Mutating a minibinder against an Acuticoccus glycosyltransferase

The starting design is a 94-residue helical minibinder that lays its first and third helices against a largely helical patch of a glycosyltransferase from Acuticoccus. All structures and outcomes here are computed rather than measured, and real binding may differ.

Target sequence, possibly one domain of the enzyme: MKIFVGYDAREDDAYRVCVQSILRHATGPVSVHPLKQDVLRELGLYTRSADVGAATAFSLTRFLTPYLAAADDYCVFVDCDFLFTRSVTDVLDRLEPNKAVHVVQHDYVPRQQMKMDGRTQSTYPRKNWSSFILFDGRHPKVKALTPSVVNTESPAYLHRFSWLEDDEIGKLDLTWNFLVGEYDAPSTPPASIHYTNGGPWFENCQDVDFADLWTNEYAMLRP

Starting binder: SKEELKELADKIKALASEFMKKIPETEEEAKELIKKFQNRKDDAEYFVDEHGDSFDEEDKEIYEKLIEYNEIMLPILNGLLAKIVKKNKKKKKK

Modelled complex:
Amino acid sequence: MKIFVGYDAREDDAYRVCVQSILRHATGPVSVHPLKQDVLRELGLYTRSADVGAATAFSLTRFLTPYLAAADDYCVFVDCDFLFTRSVTDVLDRLEPNKAVHVVQHDYVPRQQMKMDGRTQSTYPRKNWSSFILFDGRHPKVKALTPSVVNTESPAYLHRFSWLEDDEIGKLDLTWNFLVGEYDAPSTPPASIHYTNGGPWFENCQDVDFADLWTNEYAMLRP
Amino acid sequence: SKEELKELADKIKALASEFMKKIPETEEEAKELIKKFQNRKDDAEYFVDEHGDSFDEEDKEIYEKLIEYNEIMLPILNGLLAKIVKKNKKKKKK
């Protein structure tokens, strides 16, 4: 299974921890691929003008994931600020049939007005649905998510899955995109811990729920 | 030597631009483009085997980019070739 992890140079430590946690827990064949905006631009695959309002360098390049995977199979996009405690391939265990994508369909009001990177956090439809996306590369509408579409359609169109009918969007259990600080922490760690408001790589986030798990993973990184 | 790595990187980016302007339509066109990418990858690997001990940080950066370009483009091209081959088999079975 091909897994694409968003890369943003401002959060390199988060990226490295995310990738290591995926590889350490993998129980089946996986390959992990960075989504680097600069590389995609150099190849002509990403041609949008710079978006000063984008939260991350991979805000829209995430939608190139199925094209880059180039396979009639499932593939995954995930933000860099995730920590995995189980194999990502376990996400395949309980899928609804005939869905183009599967996401955690969050319905929450953000507890914080500002993220730790200094950006203002707002409320909008389907917030955080696109931070972990399981794509079915066999689905015709996933195949239609081409560089032309990704380079020309609005951010809202892409992030709100307006390129799909509602019944083409599958649901994942919350464990696959657990929003730290937005939900009460369970006693057993989620499969996929999302430090959506910042994690221990920021000075002011060293005591968030599950910070110890992230710090322990970070300590295992090579120098 | 630095000029050789930069030339390989520039050639790969030019091939990617050519692909984005005109998608291969035949098995022969797709195979030829794949071969061009693979040859640049092989040249870069050979160059690393011969000169890698003398790489500075800029040389390493250029080489890492070459690997990334091929890791991105070759799956896309191989996927395209498989689709073309599948279409051609359906035409022959008619």
């Amino acid at each position: 299974m091909k897994i694409f992890v968003g890369y943003d140079a401002r959060e390199d430590d988060a990226y490295r921890v995310c990738v290591q946690s995926i590889l350490r827990h993998a129980t089946g064949p996986v390959s992990v691929h960075p989504l680097k905006q600069d590389v995609l631009r150099e190849l002509g695959l990403y041609t949008r003008s710079a978006d000063v309002g984008a939260a991350t360098a991979f805000s829209l390049t995430r939608f190139l994931t199925p094209y880059l995977a180039a396979a009639d199979d499932y593939c995954v996009f995930v933000d860099c600020d995730f920590l995995f405690t189980r194999s990502v391939t376990d996400v395949l265990d309980r899928l609804e049939p005939n869905k183009a994508v599967h996401v955690v369909q969050h319905d929450y009001v953000p507890r914080q007005q500002m993220k730790m990177d200094g950006r203002t956090q707002s409320t909008y439809p389907r917030k955080n649905w696109s931070s972990f996306i399981l794509f079915d590369g066999r689905h015709p509408k996933v195949k239609a998510l081409t560089p032309s579409v990704v380079n020309t359609e609005s951010p809202a169109y892409l992030h709100r899955f307006s390129w799909l009918e509602d019944d083409e969007i599958g649901k994942l259990d919350l464990t696959w995109n657990f929003l730290v600080g937005e939900y009460d922490a369970p006693s057993t760690p989620p499969a996929s811990i999302h430090y959506t408001n910042g994690g221990p790589w920021f000075e002011n986030c060293q005591d968030v729920d599950f910070a110890d798990l992230w710090t322990n993973e970070y300590a295992m990184l090579r120098p | 030597s630095k000029e050789e790595l930069k030339e390989l990187a520039d050639k790969i980016k030019a091939l990617a631009s050519e692909f984005m302007k005109k998608i291969p339509e035949t098995e022969e066109e797709a195979k030829e483009l794949i071969k061009k990418f693979q040859n640049r990858k092989d040249d870069a690997e050979y160059f690393v085997d011969e000169h890698g001990d003398s790489f500075d940080e800029e040389d390493k950066e250029i080489y890492e980019k070459l690997i990334e370009y091929n890791e991105i483009m070759l799956p896309i091209l191989n996927g395209l070739l498989a689709k073309i081959v599948k279409k051609n088999k359906k035409k022959k079975k008619k």

Target L43 sits in the middle of the site, surrounded by binder A16 from helix 1 and Y69, I72 and M73 from helix 3. On one side, binder I76 rests against target L45, Y67 and L68, and binder M20 against L45 and P147. The other side is more polar: binder K65 forms salt bridges with target D38 and E42, binder E68 pairs with K36, and Y69 hydrogen-bonds to E42. Each mutant is made from, and compared with, the best design so far, called the working design.

1. A16S with I76R underperforms badly in silico. Binder A16 and I76 originally meet hydrophobic side chains, and the mutant cannot be placed reliably on the target. Burying a hydroxyl or a charge there is probably costly, though the two effects cannot be separated.

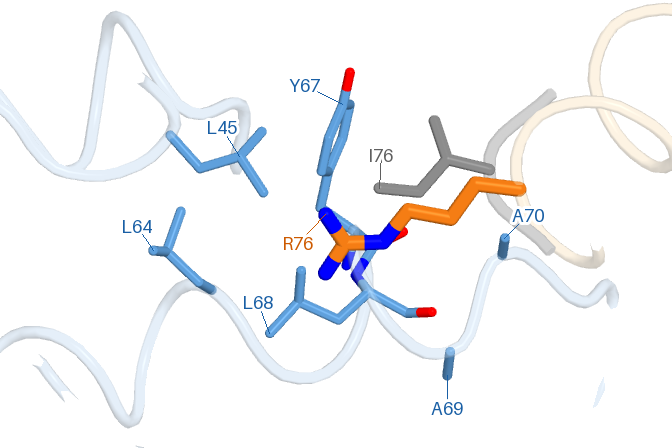
I76R laid onto the earlier design's pose, with the old side chain gray, the new one orange and target residues, including L45, Y67 and L68, blue. Each close-up shows one of several predicted models, with close polar atoms joined by dashes; only those that persist from model to model count as bonds in the text.

2. With P75S and I76V, computed binding goes down sharply. Binder P75 only grazes the target, whereas serine hydrogen-bonds to target K2 and the backbone of L68. The shorter V76 keeps target Y67 and L68 but loses L45. Binder M20 also loses P147, and K65 loses V39. In this setting, the new hydrogen bonds apparently do not repay the lost packing.

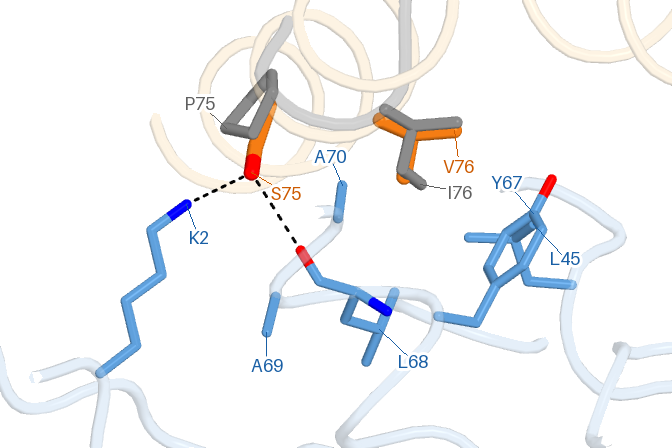
I76V and P75S beside target K2, L45, Y67 and L68.

3. E57D with P75S lowers predicted affinity. Binder position 57 has no lasting contact in either form, while S75 makes the same hydrogen bonds and K65 again loses target V39. Serine is the likelier culprit, and the milder loss hints that I76V added to the damage in the previous mutant.

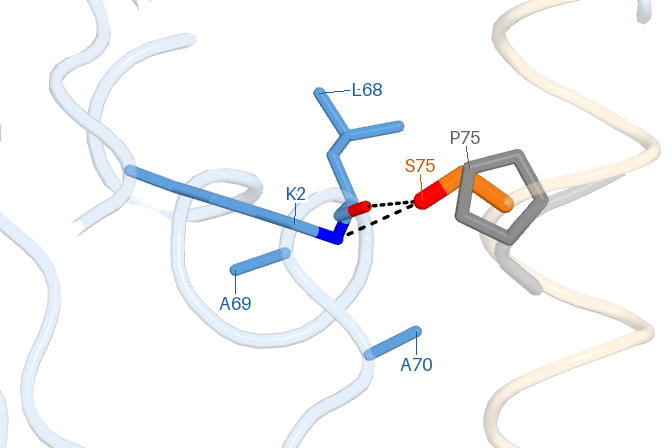
P75S near target K2, L68, A69 and A70.

4. I72M with M73L is strongly disfavored by the calculation. Both original residues press on target L43, and no dependable binding mode emerges once they change. Since the replacements are still hydrophobic, shape probably matters at one or both positions.

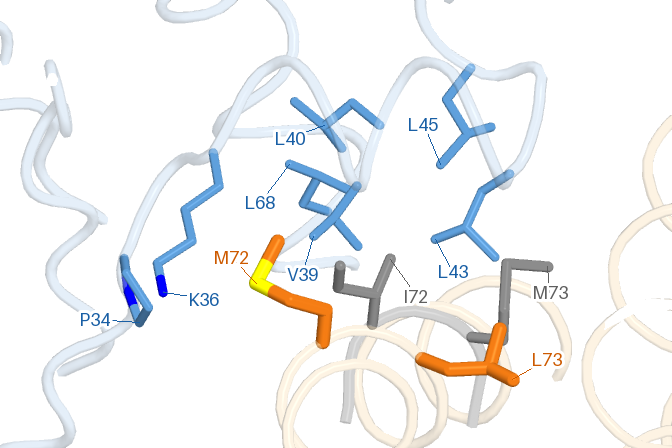
I72M and M73L with target V39, L40, L43 and L45.

5. The modelled interface deteriorates greatly with I72T and K92A. Binder position 92 makes no persistent contact before or after, and T72 still touches target L43. The contacts alone do not explain the loss, but a smaller, polar threonine plausibly covers that leucine less well.

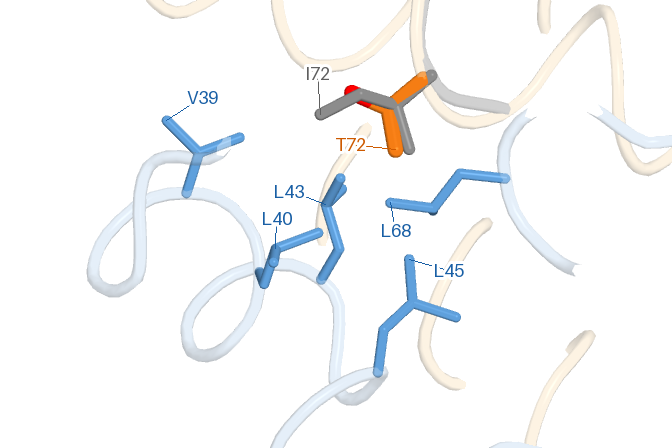
I72T among target V39, L40, L43, L45 and L68.

6. K13E with I76V sends computed binding far down. Binder K13 originally lies against target E42, and I76 against the patch around L45; the mutant's position is uncertain. Glutamate beside E42 could be repulsive, although the valine may contribute too.

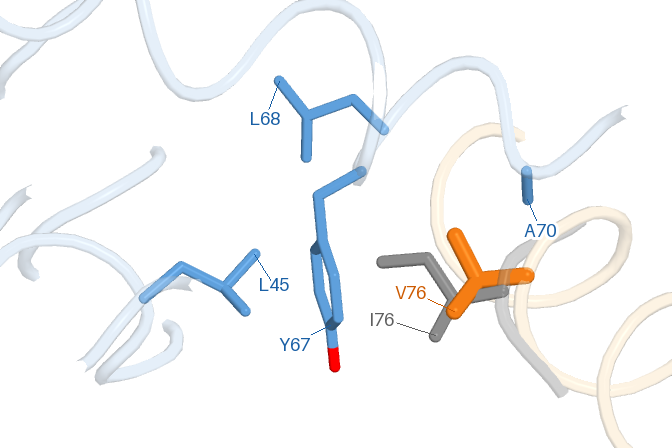
I76V laid onto the earlier design's pose, near target L45, Y67 and L68.

7. For K65L with I76L, predicted affinity decreases steeply. No trustworthy pose is found, but leucine cannot keep the salt bridges from binder K65 to target D38 and E42. That is one plausible cause, and altered branching at binder position 76 is another.

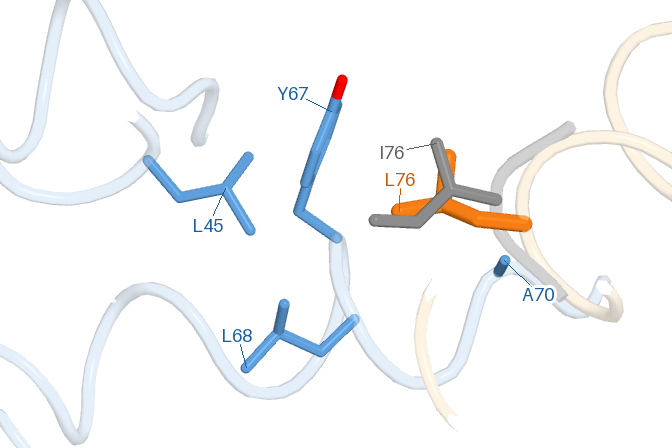
I76L superposed on the earlier design's pose, with target L45, Y67 and L68.

8. K13R with M73V underperforms by a wide margin in silico. The original residues touch target E42 and L43 respectively, and the mutant's placement is unresolved. Arginine preserves the charge, so suspicion falls more on valine, which is shorter than methionine and less suited to a helix. The starting design remains the working design.

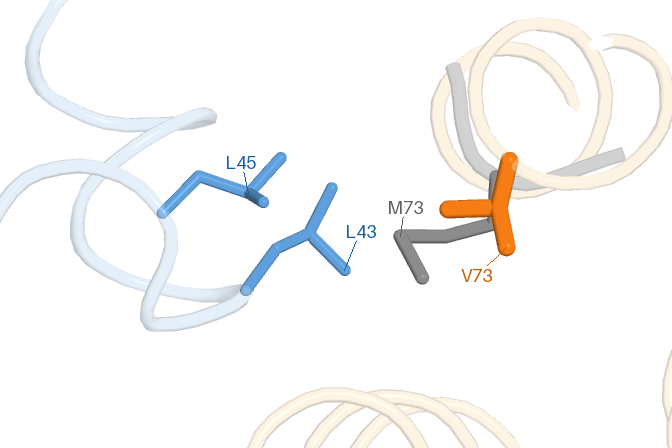
M73V laid onto the earlier design's pose, beside target L43 and L45.

9. With Q38E and E68L, predicted affinity increases. Binder position 38, on helix 2, has no stable target contact either way. Binder L68 gives up the salt bridge to target K36, keeps V39 and gains P34, while M20 loses P147 and K65 loses V39. A nonpolar side chain may suit the proline and valine better than a charged one, though E68L is not tested alone. Both mutations enter the working design.

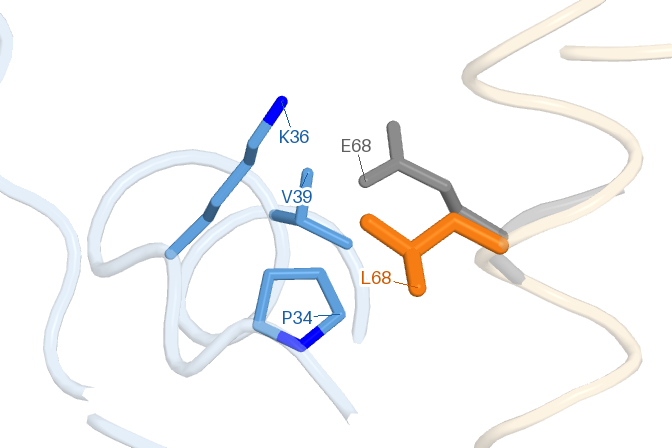
E68L beside target P34, K36 and V39.

10. Y69I with P75A makes the modelled interface deteriorate severely. Binder Y69 covers target V39 and L43 while hydrogen-bonding to E42, and P75 just brushes K2, L68 and A70. The mutant has no well-defined pose. Losing the tyrosine's ring and hydroxyl is a likely cost, and removing proline may also reshape helix 3.

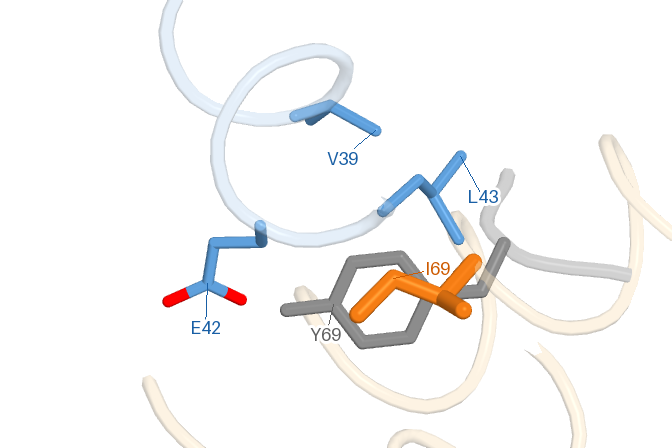
Y69I with target V39, E42 and L43.

11. F19M with I72V is disfavored by the calculation. Binder position 19 skims target Y67 in both forms, V72 still meets L43, and Y69 even gains packing against E42. The contacts give no clear cause, but as with threonine, a smaller residue at 72 may fill the space less well.

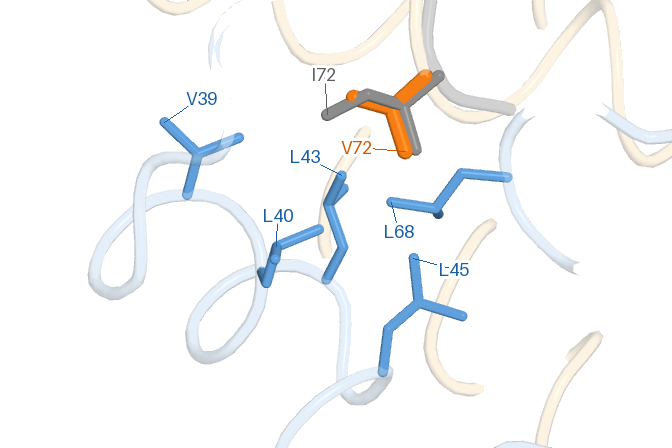
I72V among target V39, L40, L43, L45 and L68.

12. K13I with M20H outperforms the working design in silico. Binder I13 lies against target E42, as the lysine did. Binder M20 rests on G44 and L45 at this stage; histidine keeps G44 and adds hydrogen bonds to the backbone of L43 and G44. Binder K65, L68 and Y69 also gain packing against target V39, K36 and E42 respectively. Gripping the backbone where the target helix ends is an attractive explanation, though I13 may share the credit. Both mutations are carried forward.

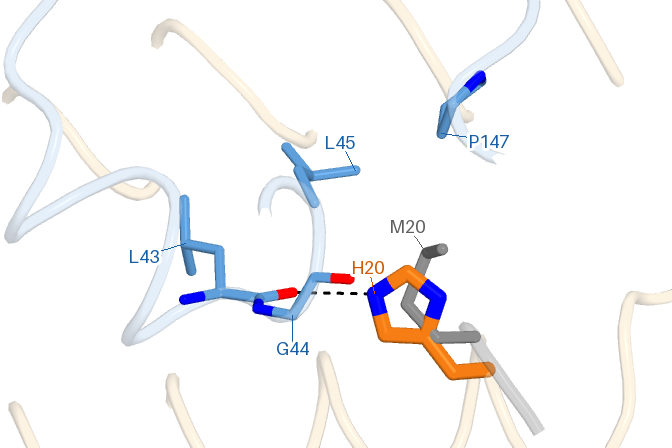
M20H near target L43, G44, L45 and P147.

13. Computed binding drops heavily with A16Y and Y69R. Both original residues contact target L43, and the mutant cannot be docked with any certainty. Tyrosine may be too bulky for the alanine's place, while arginine at 69 could pair with target E42 but lacks the aromatic ring.

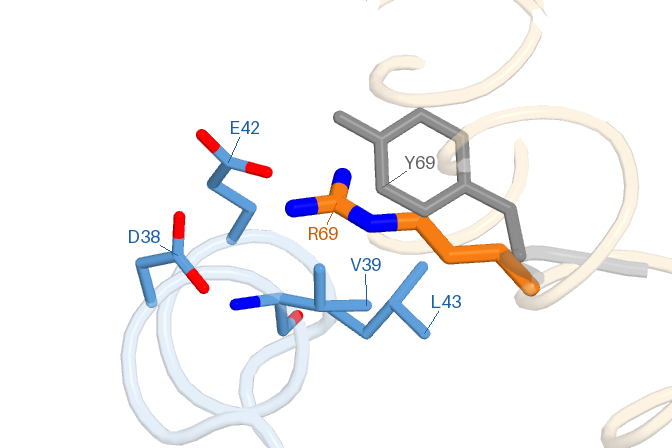
Y69R laid onto the earlier design's pose, with target D38, V39, E42 and L43.

14. E4Q with H51N leaves predicted affinity about the same. These binder positions, on helices 1 and 2, do not consistently touch the target before or after, which fits the result. Neither mutation is kept.

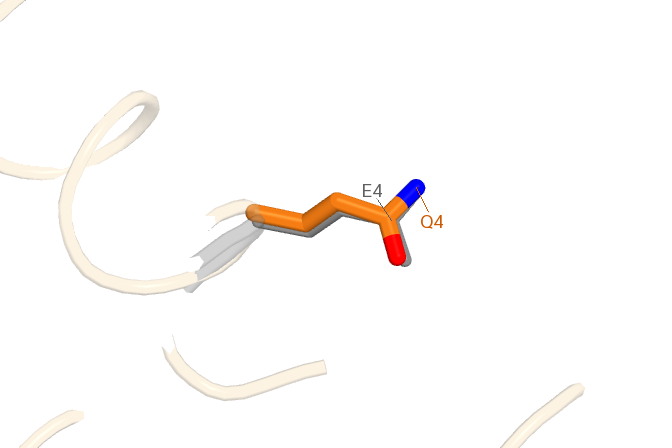
E4Q, with no target residue near enough to be drawn.

15. E7V with I76V performs about level with the working design in silico and is not adopted. Binder position 7 makes no regular contact. Binder I76 now touches target L45 and Y67, and valine exchanges L45 for L68. The earlier losses involving I76V may therefore reflect its partner mutations or the earlier background.

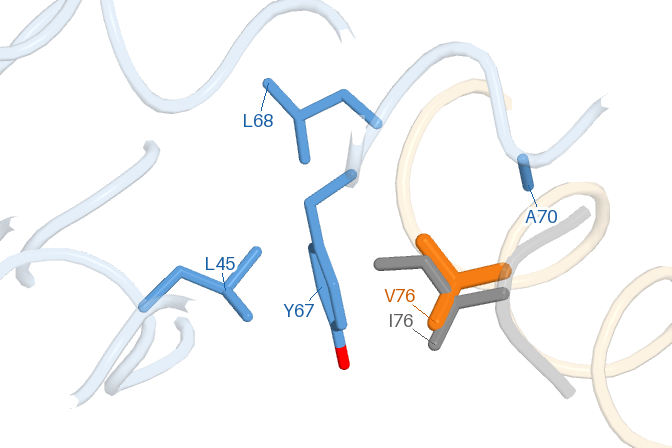
I76V beside target L45, Y67, L68 and A70.

16. With I76V and K89A, computed binding is essentially unchanged. Neither residue at binder position 89 engages the target steadily, and V76 again trades target L45 for L68 while keeping Y67. Valine appears tolerated here without offering a gain, so I76 stays.

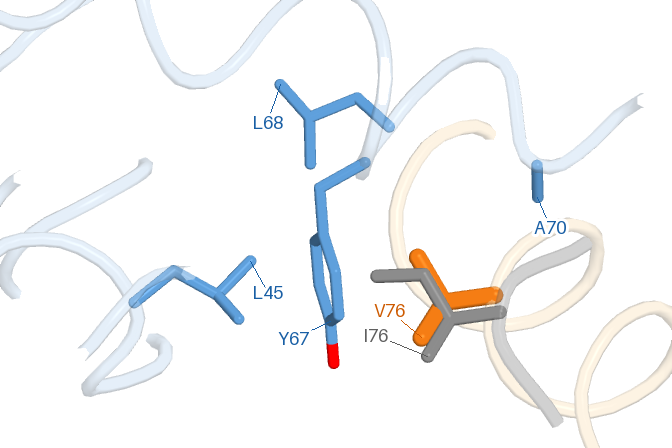
I76V with target L45, Y67, L68 and A70.

The best design overall is mutant 12, which carries K13I, M20H, Q38E and E68L. It far outperforms the starting design in silico, and its interface is predicted with confidence.

Final binder: SKEELKELADKIIALASEFHKKIPETEEEAKELIKKFENRKDDAEYFVDEHGDSFDEEDKEIYEKLILYNEIMLPILNGLLAKIVKKNKKKKKK

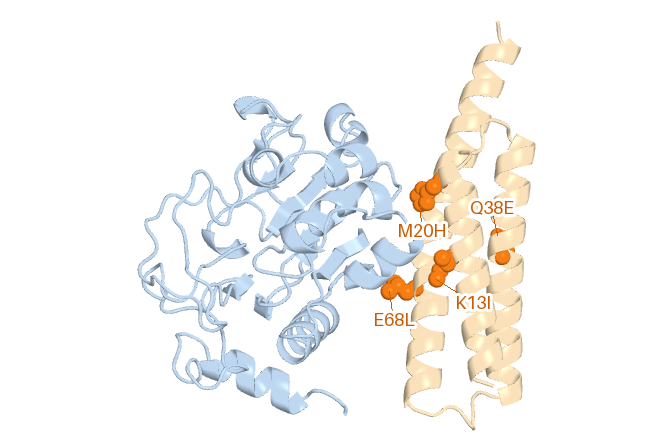
The final complex, with the target pale blue, the binder pale orange and side chains that differ from the start as orange spheres.

Against this target, the predictions favor a close hydrophobic fit around L43, supplied by a small binder residue at 16, tyrosine at 69, isoleucine at 72 and methionine at 73. Binder position 76 calls for a branched nonpolar side chain against target Y67, with isoleucine and valine comparable in the final background. At the edges, the favored combination has binder leucine at 68 against target P34 and V39, isoleucine at 13 against E42, and histidine at 20 bonding to the backbone of L43 and G44. Binder K65 pairs with the acidic D38 and E42, and the Y69 hydroxyl also engages E42.

The calculation disfavors mutants that reshape the cluster around target L43, even conservatively, as well as those that put a charge at binder position 76, place an acid at 13, or replace K65 or P75. Because the mutations come in pairs, these preferences for individual positions remain inferences.